User: My target is a (2Fe-2S) ferredoxin domain-containing protein from a Leptospiraceae bacterium, possibly just one domain of it: MENYYESHIFVCENQREPGKRISCGNQNSLEIRNYLKSEVKGRGLSKKIRINSSGCLDRCEEGPVLVAYPKGDWFCIHNLEEAERFLENYVYSENKESISNLELKKTRE

The starting binder is a nanobody: QVQLVESGGGLVQAGDSLRLSCAASGRTDSIGNMAWFRQAPGKEREFVAAILSYSGSTYYADSVRGRFTISKDNAKNTVNLRMNSLKSEDTAIYYCAAESFDSDGDGESASGYDYWGQGTQVTVSS

The predicted pose of the binder on its target:
């Protein structure tokens, strides 16, 4: 079955007040989302790859998190270097094992 | 709440060089990739060059590759276009453009940019 996007990525941008439960927005997830989106647009790939912000994805303690569809893979991306590796090795190619240290479990154990 | 102002246009002879500048002001922390477009009389606005806000990667239209160089100065929020070996076909109004992080078009499309300057005229006489 063909998908509307080849990769559809949701970046958690939930932000809570200081002193509350940790949140992705307070861990710089907005910069991560902006980076991913600007790089994809600049390469002319917006029809194939979609970057969206989301609210809380209920994994904030493992954050900053994103999830990528259609595969349902989860990642923690802390900075722009890790975001670049995510694009190059996961989004643009099929080399997920090179960034396995960024991957989060897909299931509860 | 972003303003873009181009400068550096003028009348030059074929083979000359010219440097355009685009100064951004206002909420400049909300802008992403920046680009130059141009529009000759009777033609549609066309892509010239872009620079990506985070990586600094540059992209050029085939008609200018090798002759034009886009660069940016983040400290001054300025994007420059150095134009070498100018031809009469380069005669146009040159526009600076910037994306907001909410815009959705691709970087070679005018629809990818939300903020536009008023343009600066470049005229190349043969």
């Amino acid at each position: 079955m063909e998908n509307y996007y080849e990769s559809h990525i949701f970046v958690c941008e939930n932000q809570r007040e200081p002193g509350k439960r940790i949140s992705c927005g307070n861990q710089n997830s907005l910069e991560i989302r902006n980076y991913l989106k600007s790089e994809v647009k600049g390469r002319g790939l917006s029809k194939k790859i979609r970057i969206n912000s989301s609210g809380c994805l209920d994994r904030c303690e493992e954050g900053p998190v994103l999830v990528a569809y259609p595969k349902g893979d989860w990642f923690c991306i802390h900075n722009l270097e890790e975001a670049e590796r995510f694009l190059e090795n996961y989004v643009y190619s099929e080399n997920k094992e090179s960034i396995s240290n960024l991957e989060l479990k897909k299931t509860r154990e | 709440q972003v303003q873009l102002v181009e400068s550096g246009g003028g009348l030059v002879q074929a083979g000359d060089s010219l440097r355009l500048s685009c100064a951004a002001s206002g909420r400049t922390d909300s802008i992403g990739n920046m680009a130059w477009f141009r529009q000759a009389p009777g033609k549609e606005r066309e892509f010239v060059a872009a620079i990506l806000s985070y990586s600094g990667s540059t992209y050029y239209a085939d008609s200018v590759r090798g002759r034009f160089t886009i660069s940016k100065d983040n400290a001054k929020n300025t994007v420059n276009l150095r134009m070498n070996s100018l031809k009469s076909e380069d005669t146009a109004i040159y526009y600076c453009a910037a994306e907001s992080f909410d815009s959705d078009g691709d970087g070679e499309s005018a629809s990818g940019y939300d903020y536009w300057g008023q343009g600066t005229q470049v005229t190349v006489s043969s």

How does it sit on the target?

Advisor: The structures and outcomes here all come from a structural model, so they are plausible predictions that no experiment has checked. Numbering is sequential along each chain, with no antibody scheme.

The nanobody lies along the target's E31 to R43 helix and the loop after it. In CDR1, N33 meets target S38. In CDR2, L52, Y54, S55 and Y59 cover target N34, Y35, E39, G42 and L80. CDR3 sets its acidic E99, D102 and D104 against the target's basic R33, K37, K41 and R50, while its D106 reaches the loop.

User: What happens with F101->M and G112->S together?

Advisor: This mutant is far less likely to bind, by the model. Binder F101 rests against target N34, and its backbone hydrogen-bonds to target R33 and K37. Binder G112 makes a backbone hydrogen bond to target K41. The mutant has no reliable placement, so its contacts are unknown. Losing the ring or crowding the glycine site could each be responsible.

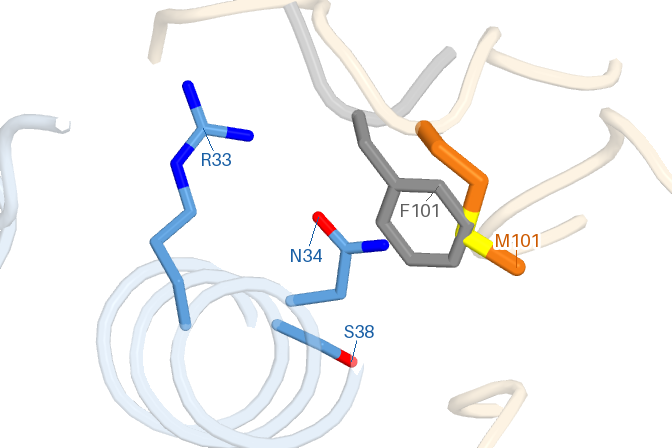
F101->M near target R33, N34 and S38, with the old side chain gray, the new one orange and target residues blue. The close-ups each come from a single predicted structure, whose polar contacts are dashed; only those that persist from model to model count as bonds in the text.

User: And F101->Y alone?

Advisor: The modelled interaction is essentially unchanged, and the working design keeps F101. Tyrosine still lies against target N34 and keeps the backbone bond to K37, though not the one to R33. Its hydroxyl finds no partner, so it seems to offer little beyond the ring.

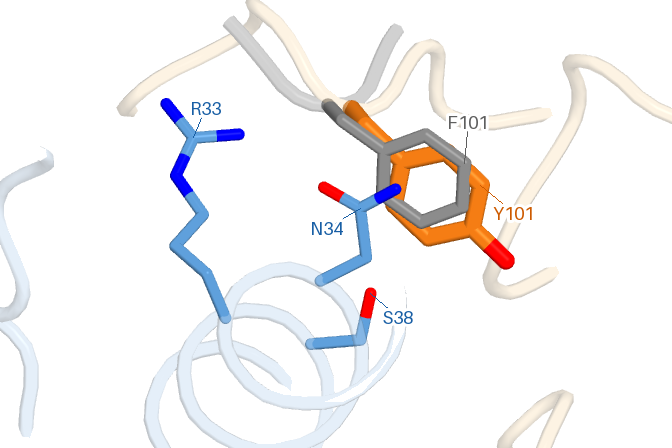
F101->Y beside target R33, N34 and S38.

User: What about G105->S?

Advisor: It underperforms badly in silico. Binder G105 only grazes target K41, and the model cannot settle on a pose with serine, so the contacts don't explain the loss. Glycine may allow a backbone turn that positions the neighbouring D104 and D106.

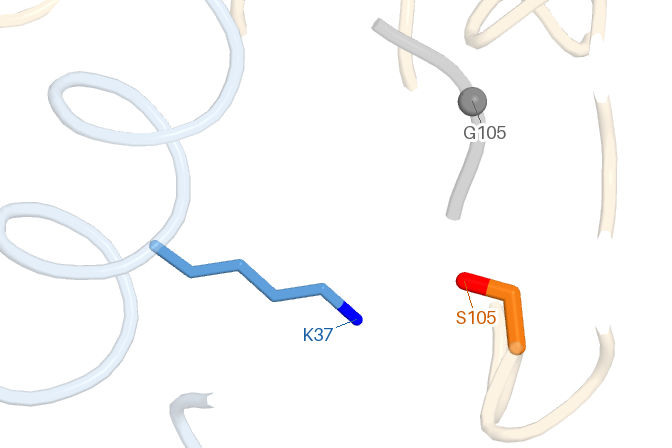
G105->S laid onto the earlier design's pose, near target K37.

User: How does L52->H do?

Advisor: It is predicted to weaken binding greatly. Binder L52 sits against target E39 and G42, where the lack of a side chain on glycine exposes the helix surface. No dependable pose emerges for histidine, whose rigid, polar ring may fit there less well than leucine.

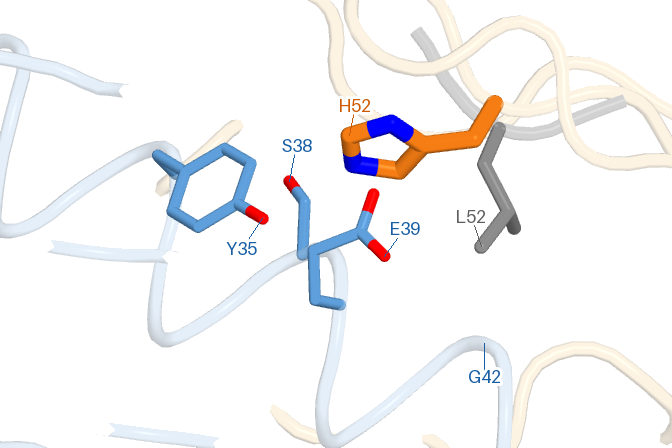
L52->H laid onto the earlier design's pose, with target Y35, S38, E39 and G42.

User: What does S55->N do?

Advisor: The modelled interaction gets much weaker. Binder S55 hydrogen-bonds to target E39 through both backbone and hydroxyl, and the mutant has no trustworthy pose. Asparagine can donate hydrogen bonds too, but is probably too long for this close arrangement.

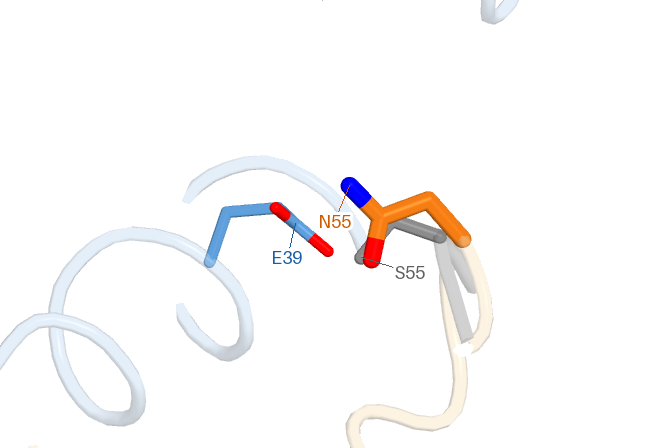
S55->N laid onto the earlier design's pose, next to target E39.

User: And G107->A?

Advisor: This mutant is superior by the score and becomes the working design. Alanine keeps the glycine's backbone-to-backbone hydrogen bond with target K41. Elsewhere, binder N33 gains a hydrogen bond to target S38 as E99 loses one, Y54 reaches target E31, and the D104 backbone bonds to target S46. The methyl makes no new contact, so it may help by steadying CDR3.

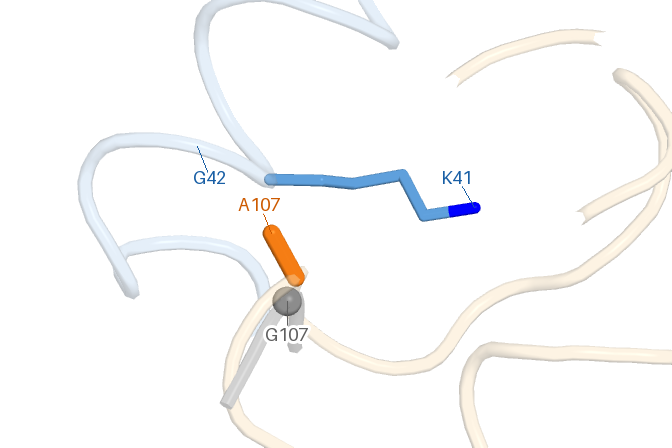
G107->A beside target K41 and G42.

User: What about D106->A?

Advisor: By the model, binding becomes much less likely. Binder D106 nestles against target G44 and S46, hydrogen-bonding to the backbone of L45 and S46 and to the S46 side chain. The mutant cannot be placed with confidence. A carboxylate suits a loop's exposed amides and hydroxyl, so alanine probably removes an anchor.

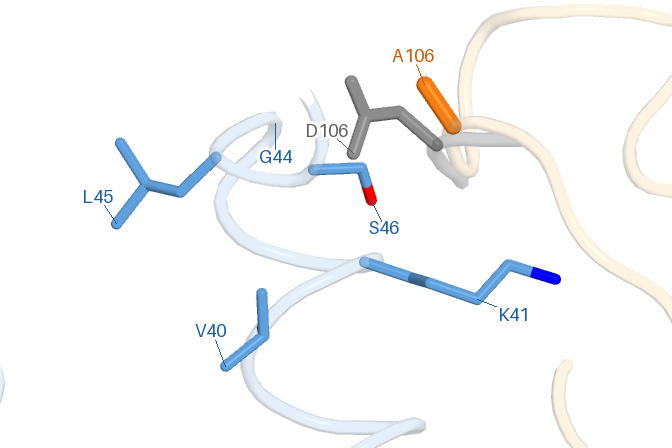
D106->A with target V40, K41, G44, L45 and S46.

User: Suppose Y59->T is paired with G105->N.

Advisor: The pair is far inferior by the score, with no reliable pose. Binder Y59 covers target G42, which the shorter threonine may not reach, while binder G105 just brushes target K41 and S46. The earlier serine result makes losing that glycine suspect, but these mutations aren't separated.

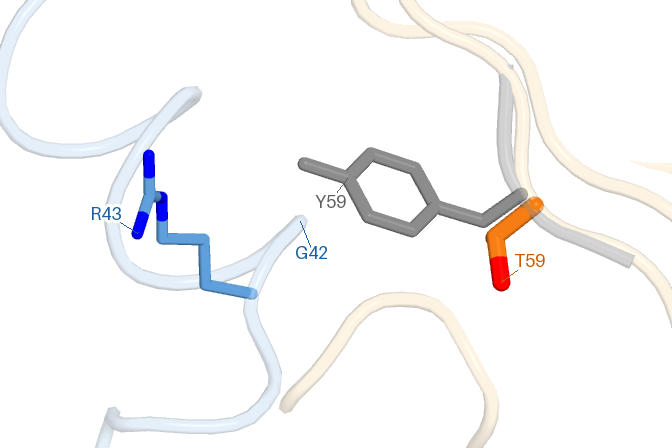
Y59->T near target G42 and R43.

User: How does Y54->N fare?

Advisor: A large weakening of binding is predicted. Binder Y54 spreads across target E31, N34, Y35 and L80, and with asparagine the model finds no convincing pose. A small polar amide is probably poor cover for this partly hydrophobic patch.

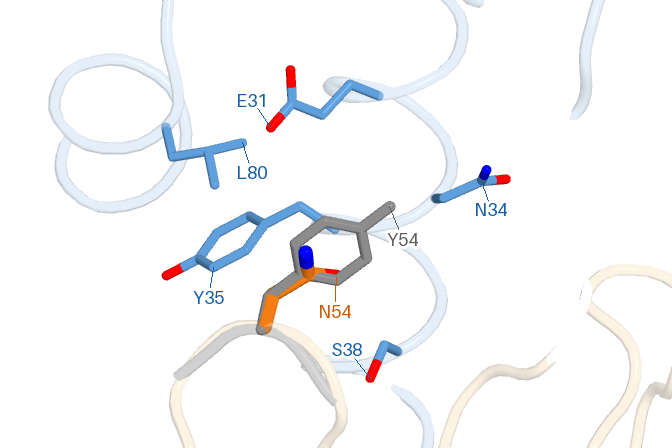
Y54->N among target E31, N34, Y35, S38 and L80.

User: What about D104->G with D106->G?

Advisor: In silico, this mutant underperforms by a wide margin and has no clear placement. Binder D104 forms salt bridges with target K37 and R50, and D106 grips the G44 to S46 loop. Glycines remove both carboxylates and may loosen CDR3. Since replacing D106 alone is already very costly, the share due to D104 is unknown.

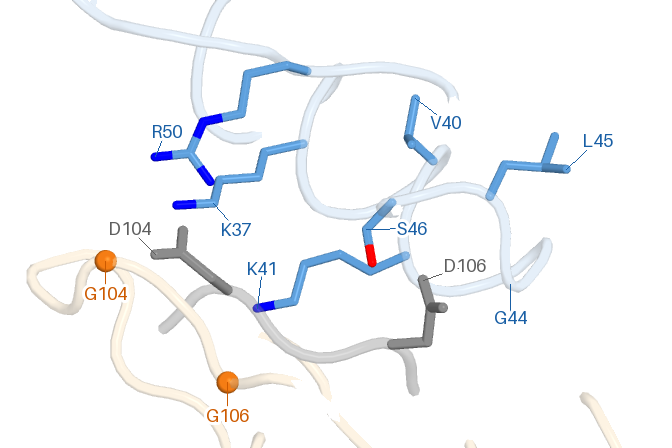
D104->G and D106->G laid onto the earlier design's pose, with target K37, K41, G44, L45, S46 and R50.

User: And L52->D with G112->S?

Advisor: The modelled interaction weakens sharply, and the pose is uncertain. Aspartate would put a negative charge where binder L52 touches target E39, so repulsion is plausible. Binder G112 only skims target K41 in the working design, but its mutation is not isolated and could also contribute.

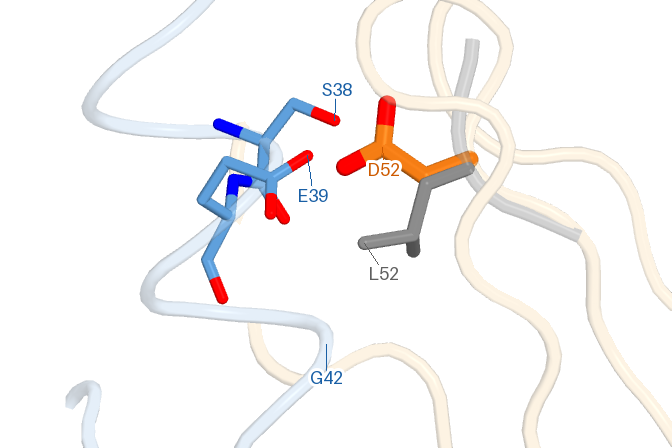
L52->D near target S38, E39 and G42.

User: What does N33->I do?

Advisor: It outperforms the working design in silico and takes its place. Binder N33 hydrogen-bonds to the backbone and side chain of target S38. Isoleucine gives that up and leans on target K41, probably along the lysine's hydrocarbon stem. Binder D102 also gains a backbone bond to target K37, while D104 loses its bond to S46. Nonpolar contact seems more useful here than the hydrogen bonds it replaces.

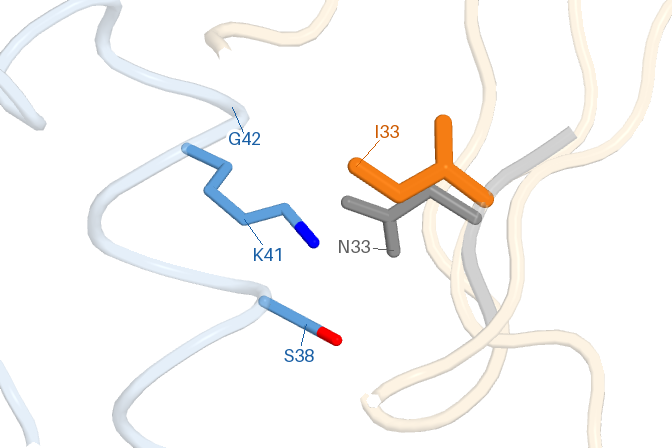
N33->I beside target S38, K41 and G42.

User: How about G32->E and S100->G?

Advisor: This mutant is less likely to bind, by the model. Binder G32 hardly meets target S38, whereas glutamate hydrogen-bonds to it and forms a salt bridge with target K41. Binder position 100 stays at the fringe of K41. However, binder D102 loses its links to target R33 and K37, and Y54 leaves target L80. Those losses may outweigh the gains, though either mutation could cause them.

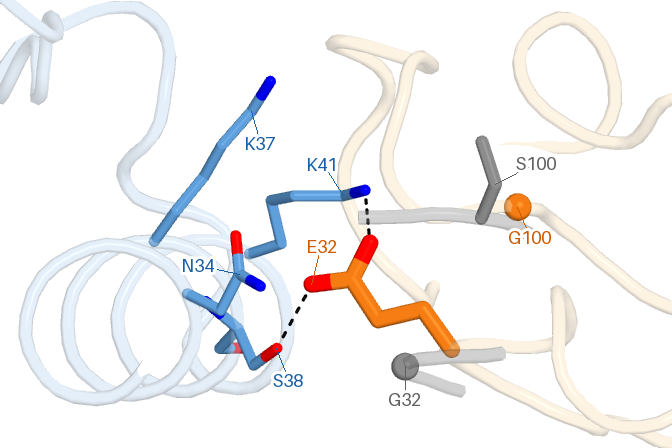
G32->E and S100->G with target N34, K37, S38 and K41.

User: What happens with Y54->H?

Advisor: By the score, it is inferior. Histidine keeps the tyrosine's contact with target N34 and Y35 but does not reach E31 or L80. Shorter reach or greater polarity might account for the decline.

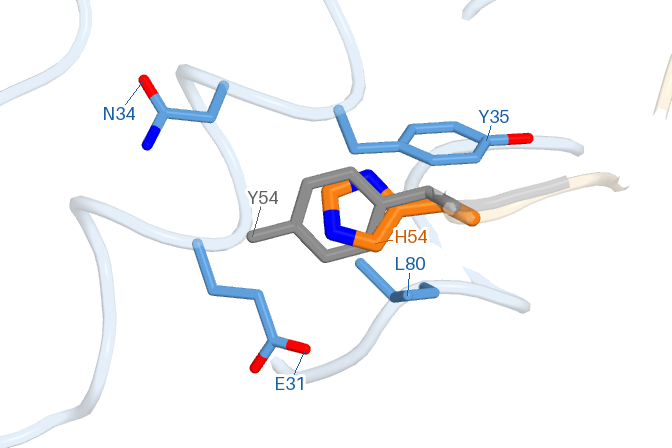
Y54->H among target E31, N34, Y35 and L80.

User: And Y59->L?

Advisor: It is predicted to weaken binding. Binder Y59 now spans target G42 and R43, but leucine touches only G42. Binder I33 picks up target S38 and S103 gains a hydrogen bond to K41, while D102 loses its links to R33 and K37. The longer ring may help seat the nanobody at this end of the helix.

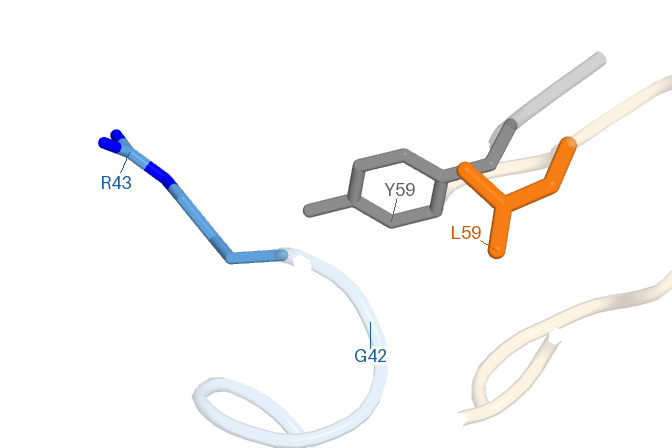
Y59->L next to target G42 and R43.

User: What about Y54->L with E99->D?

Advisor: The modelled interaction gets stronger, and both mutations enter the working design. Binder L54 contacts target N34 and Y35, giving up E31 and L80. Binder D99 keeps the salt bridge to target K41 without the glutamate's additional packing, and L52 loses touch with target G42.

The contacts don't explain the gain. Leucine touches the same residues as histidine, so its nonpolar surface may suit Y35 better, or the shorter acid may hold K41 more favorably. Neither mutation can be credited alone.

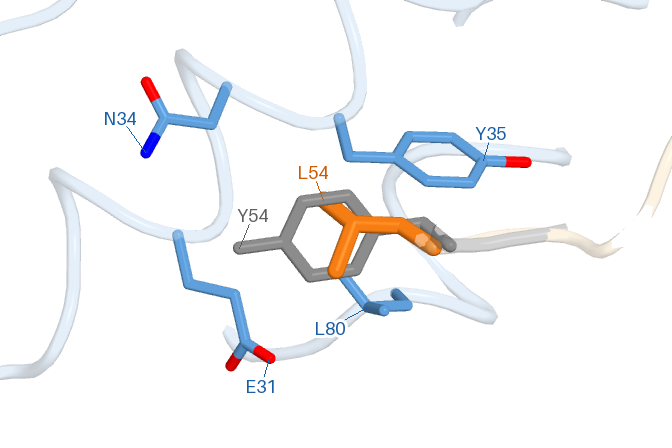
Y54->L among target E31, N34, Y35 and L80.

User: Which design comes out best overall?

Advisor: The one carrying N33->I, Y54->L, E99->D and G107->A, which has a confidently modelled interface and is far superior to the start by the score: QVQLVESGGGLVQAGDSLRLSCAASGRTDSIGIMAWFRQAPGKEREFVAAILSLSGSTYYADSVRGRFTISKDNAKNTVNLRMNSLKSEDTAIYYCAADSFDSDGDAESASGYDYWGQGTQVTVSS

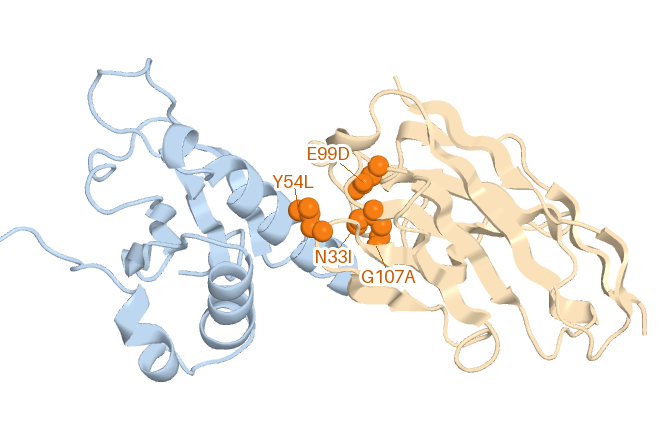
The whole final complex, with the target pale blue, the binder pale orange and side chains that differ from the start as orange spheres.

User: So what does this target want from a binder?

Advisor: The predictions favor an acidic CDR3 facing the target's basic residues, with binder D99 at K41, D102 at R33, and D104 at K37 and R50. Binder D106 supplies the carboxylate for the G44 to S46 loop. Around these, they favor glycine at 105, alanine at 107, and the backbone bonds from S103 and A107 to the helix.

Along that helix they mostly favor nonpolar or aromatic cover: binder I33 on K41, L52 on S38 and E39, Y59 on G42 and R43, and phenylalanine or tyrosine at 101 on N34. Binder position 54 suits tyrosine, or leucine alongside D99, against N34 and Y35. Target E39 is best met by the small hydroxyl of binder S55.

They disfavor polar replacements at binder 52 and 54, a longer side chain at 55, a shorter one at 59, and losing G105 or D106. G112->S appears only in poorly performing pairs, so it remains suspect but unproven. An added salt bridge is no assurance of stronger predicted binding when existing contacts are lost along with it.